Side-chain changes in a minibinder against a putative CheA histidine kinase

The target is a putative bacterial CheA signal transduction histidine kinase, or possibly one domain of it: MGARSDLDSTFDYEIVDEFLEHYSMMVDSMDIMIIDLSKPNMYEQSIDELFRVFHNIKSASSYLKISQMAKLAAFVEDALENIRTNHSSANEETINWLLEISDMFNAWKNDLTLDKELSRIKFSLLKLPDLENN

Our starting binder has 66 residues: SKLSEEEVLKALFPAGASMFIMYGVKKAFGKGASKEEIEEAIREAAKKHNISDEELNDALKTLRSL

The site lies on the target's helices. Glu14, Glu18 and Glu21 form an acidic strip, next to a largely nonpolar surface made of Ile15, Phe19, Met25, Met26, Ala60 and Tyr63. His22, Ser29, Arg52, His55, Asn56 and Ser59 add polar groups. Every complex we discuss is a computed model, and every binding outcome is a prediction drawn from those models, with nothing measured.

The starting binder rests Phe13, from its first helix, against target His22, Met25 and Met26. The loop that follows makes backbone hydrogen bonds, and the second helix presents Met19, Phe20, Tyr23 and Lys26. Farther along, binder His49 meets target Tyr63, while binder Glu55 and Asp58 meet target Arg52. We build each variant on the best design so far, which we call the reference, and compare the two.

Gly16Asp + Met19Leu in the binder produces far looser predicted binding than the starting reference. Binder Gly16 normally hydrogen bonds through its backbone to target Asn56, and binder Met19 nestles among target Ile15, Phe19, His22 and Ala60. The variant has no reliable placement on the target. The loop may need glycine's flexibility, or branched leucine may fit poorly, but we cannot separate the two.

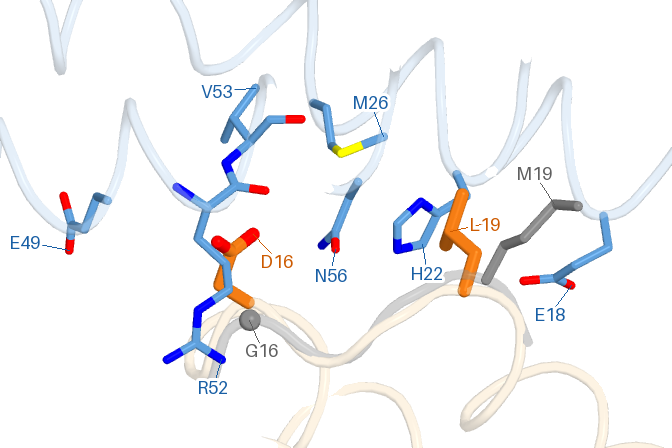
Gly16Asp + Met19Leu is overlaid on the reference pose near target His22 and Asn56, with old side chains gray, new ones orange and target residues blue. Here and below, any dashes link polar atoms that lie close in one sampled model; the text counts only contacts that most of the models share.

Ser18Asn is predicted to be unfavorable for binding. This loop serine only grazes target His22 and Asn56, and with asparagine the binder's position becomes uncertain. Such light contacts do not explain the loss.

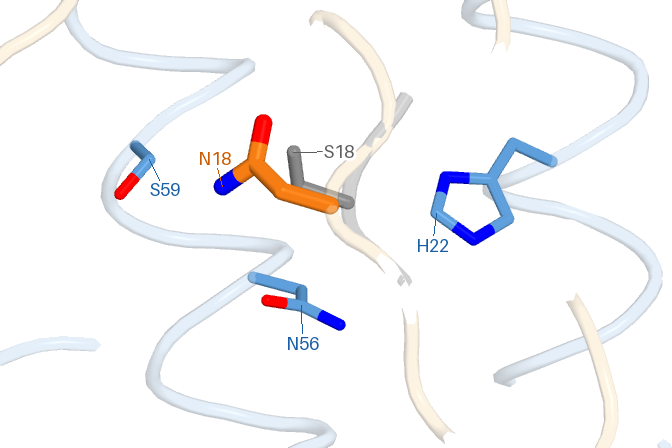
Ser18Asn is shown with target His22, Asn56 and Ser59.

If Lys27Arg is tested, we expect it to come out behind the reference. Lys27, on the binder's second helix, has no lasting partner on the target, and arginine keeps its charge. Yet the variant yields no dependable complex, for reasons the contacts do not reveal.

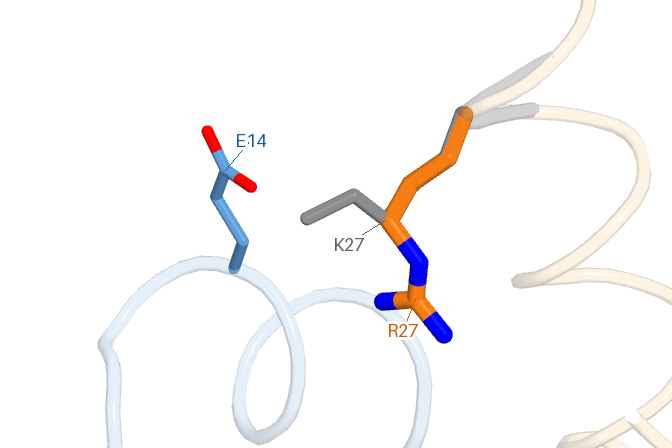
Lys27Arg is overlaid on the reference pose beside target Glu14.

With Phe20Tyr + Glu55Gln in place, modeled binding is weaker than for the reference. Binder Phe20 lies against target Ser59, Ala60 and Tyr63, and binder Glu55 against target Arg52, but the variant's contacts cannot be trusted. Burying a new hydroxyl could be costly, as could removing a negative charge beside an arginine.

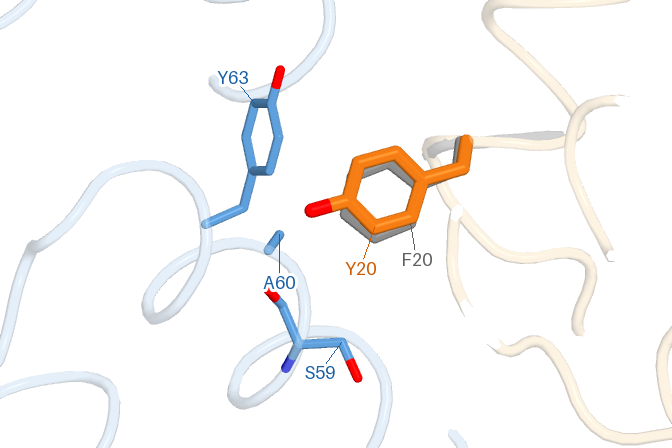
Phe20Tyr is overlaid on the reference pose with target Ser59, Ala60 and Tyr63.

Phe20Ile produces much looser predicted binding than the reference, and the model settles on no clear arrangement. Isoleucine is still hydrophobic, so this single mutation suggests that the surface around target Ala60 and Tyr63 needs the reach or flat shape of the phenyl ring.

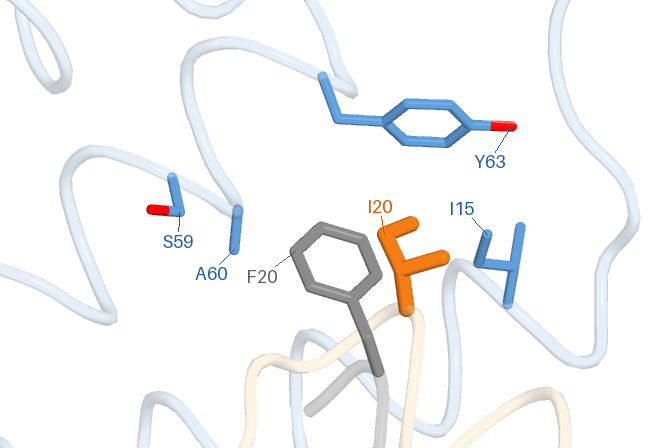
Phe20Ile is shown with target Ile15, Ser59, Ala60 and Tyr63.

Phe13Met + Ala17Tyr is computed to be highly unfavorable for binding. It removes the ring that covers target His22, Met25 and Met26, and adds a bulky one where the binder's loop backbone bonds to target His22. No convincing complex emerges, and either lost packing or a crowded loop could be responsible.

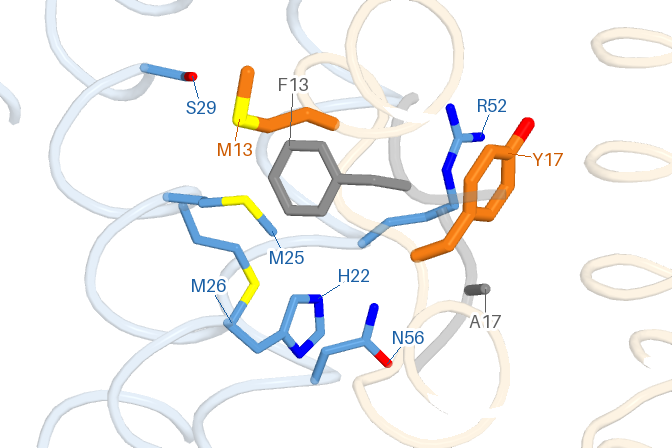
Phe13Met + Ala17Tyr is shown with target His22, Met25, Met26 and Asn56.

Met22Tyr + Tyr23Glu, if tested, is expected to fall far behind the reference. Binder Met22 only brushes target Glu18 and His22, whereas binder Tyr23 lies along target Glu14, Ile15 and Glu18 and hydrogen bonds to the first of them. The variant cannot be placed with confidence. Repulsion between the new glutamate and the acidic strip is plausible, though the added ring may also matter.

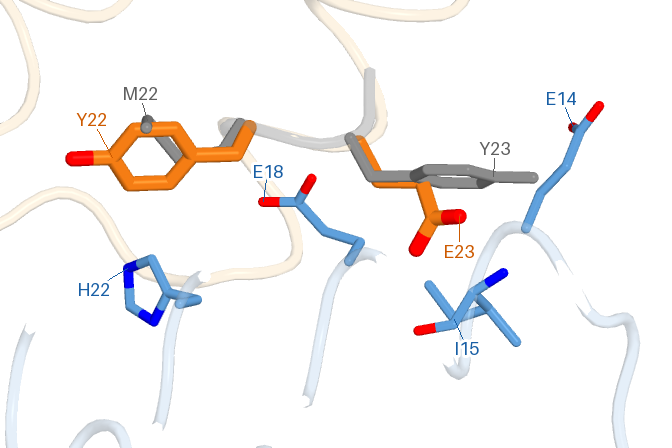
Met22Tyr + Tyr23Glu is overlaid on the reference pose with target Glu14, Ile15, Glu18 and His22.

With Phe13Leu + Phe20Arg in place, predicted binding is far weaker than for the reference. Both interface phenylalanines go at once, and the binding geometry is left unresolved. Leucine probably covers less of target Met25 and Met26, while arginine would bring a charge to the mostly nonpolar patch at target Ala60.

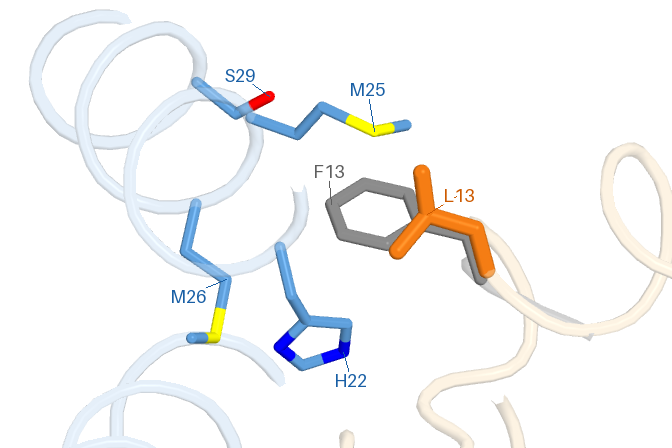
Phe13Leu is overlaid on the reference pose with target His22, Met25, Met26 and Ser29.

Tyr23Leu produces far tighter predicted binding than the reference. Leucine gives up tyrosine's hydrogen bond and packing with target Glu14 but stays against target Ile15 and Glu18. Meanwhile binder Lys27 gains a salt bridge to target Glu14, and binder Met19 loses touch with target Ile15. The smaller side chain may let the lysine reach the glutamate, trading a neutral hydrogen bond for a charge pair. This variant becomes our reference.

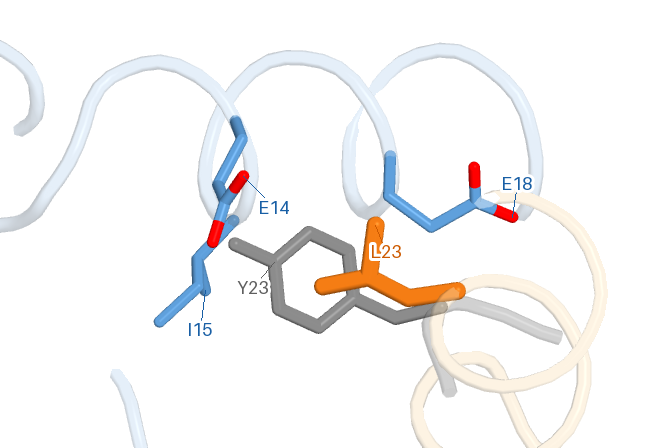
Tyr23Leu is shown with target Glu14, Ile15 and Glu18.

Met22Arg is predicted to be unfavorable for binding. Where methionine hardly engaged, arginine forms a salt bridge with target Glu18 and leans on target His22. That histidine, however, loses its hydrogen bond to the backbone of binder Ala17 and its packing with binder Met19. The new contacts seem to cost more than they return here.

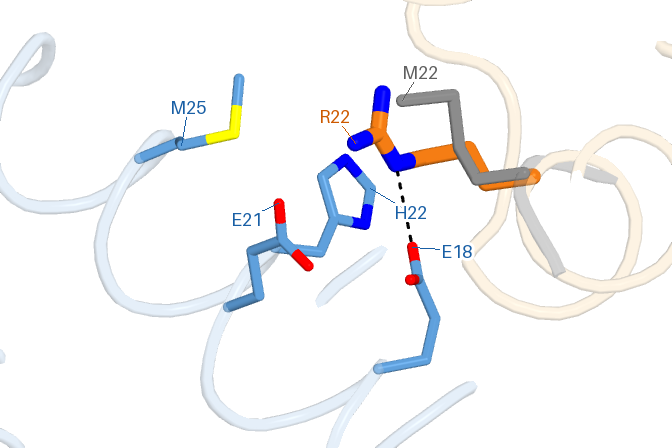
Met22Arg is shown with target Glu18, Glu21, His22 and Met25.

If Ser18Asn + Met22Arg is tested, we expect it to land far behind the reference. Binder Asn18 makes a backbone hydrogen bond with target Asn56, and the arginine again engages target Glu18 and His22. But binder Met19, Leu23 and His49 come away from target His22, Ile15 and Tyr63, respectively, which suggests a poorer fit across the interface.

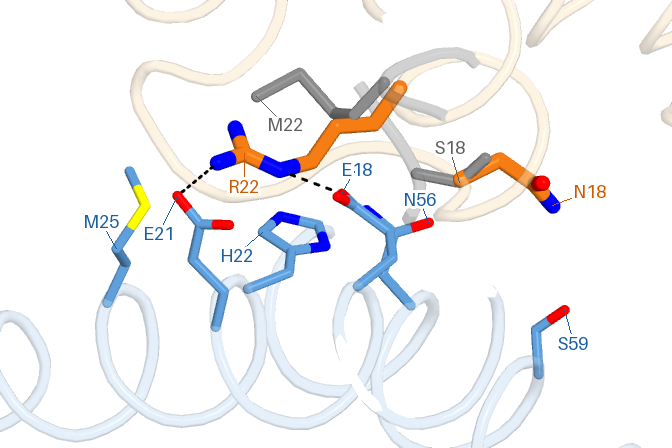
Ser18Asn + Met22Arg is shown with target Glu18, His22 and Asn56.

With Met22Arg + Leu23Met in place, modeled binding is much weaker than for the reference. The arginine pairs with target Glu18, and binder Met23 adds target Glu14 to the contacts leucine had. Against that, the backbone bonds from binder Gly16 and Ala17 disappear, as does the packing of binder Met19 on target His22. Loosening the loop may outweigh the gains.

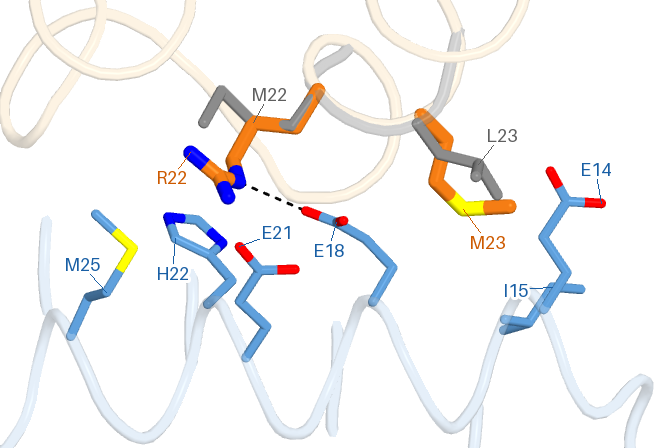
Met22Arg + Leu23Met is shown with target Glu14, Ile15, Glu18 and His22.

Pro14Met + Lys27Arg produces tighter predicted binding than the reference. Binder position 14, in the first helix, makes no persistent target contact as either residue, and Arg27 keeps the salt bridge to target Glu14. Elsewhere, binder Gly16 gains a backbone hydrogen bond to target Arg52, and binder Met19 reaches target Glu18. Removing proline may relax the backbone leading into the loop. Arginine, unfavorable alongside binder Tyr23, may also suit position 27 now that it has a partner. We cannot credit either alone, and both carry forward into the new reference.

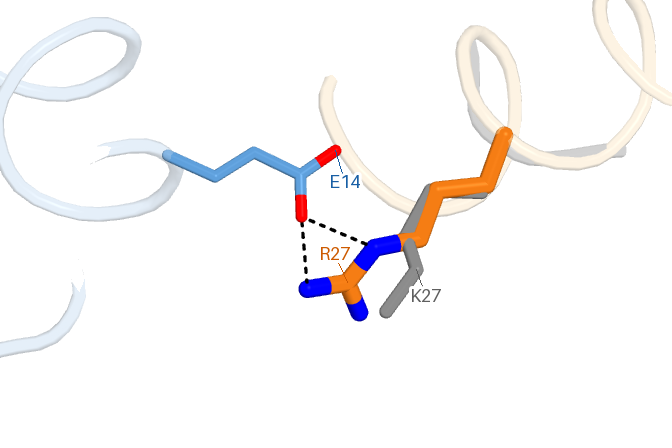
Lys27Arg is shown with target Glu14.

Ser18Asn + Met22Arg, made on this reference, is predicted to be favorable for binding. Binder Asn18 only skims target His22, Asn56 and Ser59, while binder Arg22 pairs with target Glu18 and rests on target His22. This time the neighboring contacts survive, and binder Phe20 gains packing with target Ile15. The same pair fared far worse before Pro14Met + Lys27Arg, so those mutations apparently help the interface accommodate it. We take this variant as the reference.

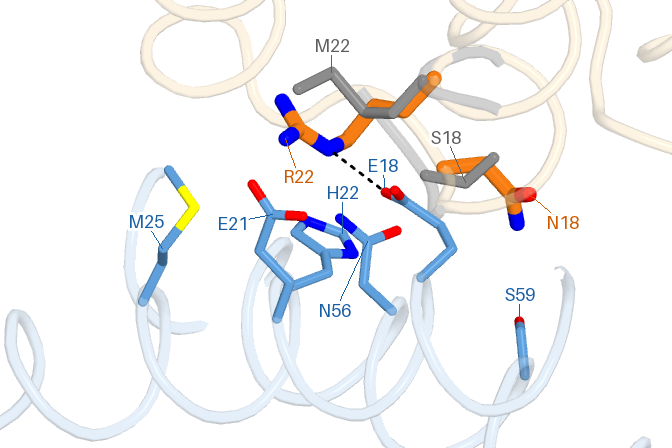
Ser18Asn + Met22Arg is shown with target Glu18, His22, Asn56 and Ser59.

If Ala15Lys + Lys26Glu is tested, the prediction puts it far behind the reference, with no credible bound arrangement. Binder Lys26 forms salt bridges with target Glu18 and Glu21, and binder Ala15 sits at the fringe of target Arg52. Each mutation would bring like charges together, so either could do the damage.

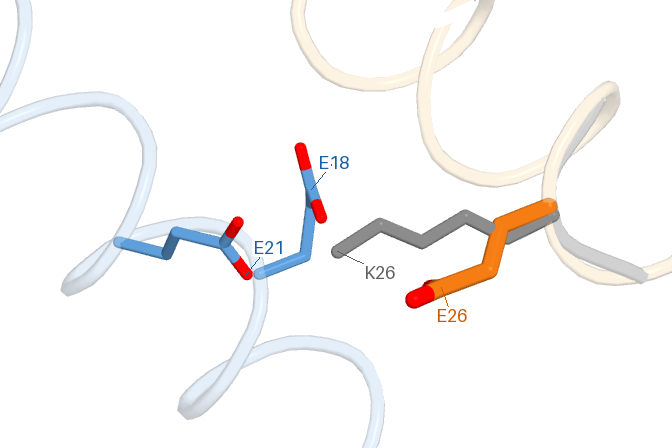
Lys26Glu is overlaid on the reference pose with target Glu18 and Glu21.

With Phe20Tyr + Asp58Glu in place, computed binding is far weaker than for the reference. There, binder Phe20 touches target Ile15 and Tyr63, and binder Asp58 forms a salt bridge with target Arg52. The variant's pose is too uncertain to read. Both mutations look conservative, but an extra hydroxyl or a longer acid may upset a close fit.

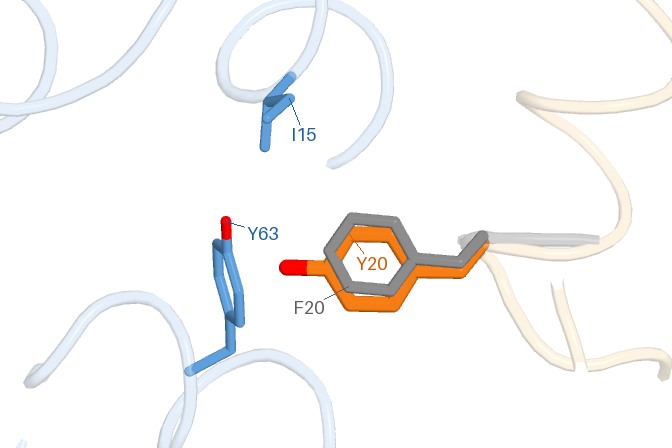
Phe20Tyr is overlaid on the reference pose with target Ile15 and Tyr63.

Ala17Asn + Asp58Ser produces much looser predicted binding than the reference. Binder position 17 stays in only glancing contact with target His22 and Asn56, while serine at 58 loses the salt bridge to target Arg52 and offers nothing in its place. That lost charge pair is a likely contributor, although the loop mutation may share the blame.

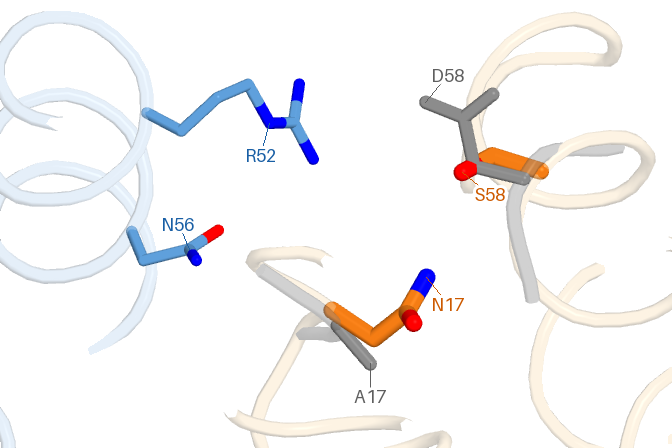
Ala17Asn + Asp58Ser is shown with target Arg52 and Asn56.

Ala17Leu is predicted to be strongly unfavorable for binding. Leucine, like alanine, scarcely meets target His22 and Asn56, yet binder Met19 and Phe20 both lose their packing with target Ile15. We can infer that extra bulk in the loop shifts the seating of the second helix.

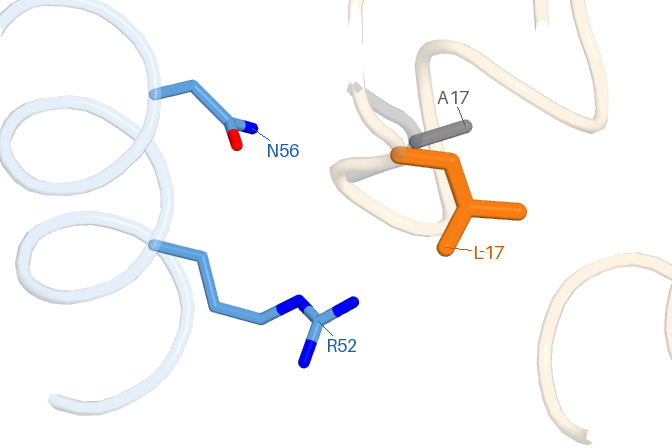
Ala17Leu is shown with target Arg52 and Asn56.

The best design overall therefore carries Pro14Met + Ser18Asn + Met22Arg + Tyr23Leu + Lys27Arg. It is predicted to bind far better than the start, and its interface is modeled with confidence. Its sequence is: SKLSEEEVLKALFMAGANMFIRLGVKRAFGKGASKEEIEEAIREAAKKHNISDEELNDALKTLRSL

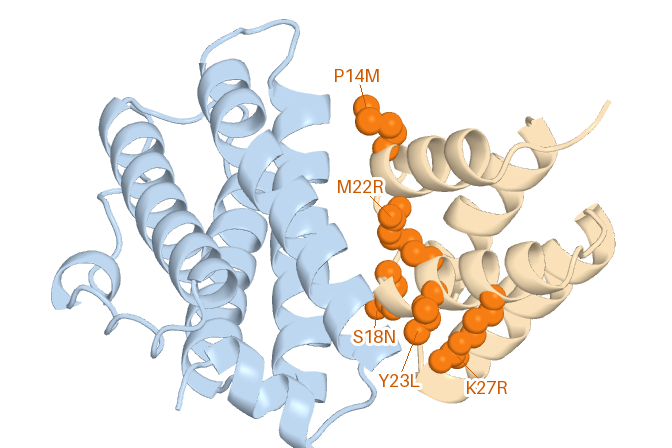
The whole final complex has the target in pale blue and the binder in pale orange, with side chains that differ from the start as orange spheres.

So what does this target want from a binder? The predictions favor a hydrophobic center with particular shapes. Binder Phe13 covers target His22, Met25 and Met26, binder Met19 reaches in toward target Phe19 and Ala60, and binder Phe20 meets target Ile15 and Tyr63. Every variant replacing one of these fares worse, though only position 20 is changed alone. At binder position 23, leucine is much preferred to tyrosine.

Around that center, the predictions favor complementary charges: binder Arg22, Lys26 and Arg27 facing target Glu14, Glu18 and Glu21, and binder Asp58 facing target Arg52. The binder's arginines depend on context. Arg27 is favored together with Met14 once Leu23 is present, and Arg22 together with Asn18 only after all three.

In the binder's loop, the models favor keeping Gly16, whose backbone bonds to target Arg52 and Asn56, and a small alanine at 17. They argue against bulk at those two positions, against acids facing the acidic strip, and against any new salt bridge that comes at the price of the loop's hydrogen bonds or the packing on target His22.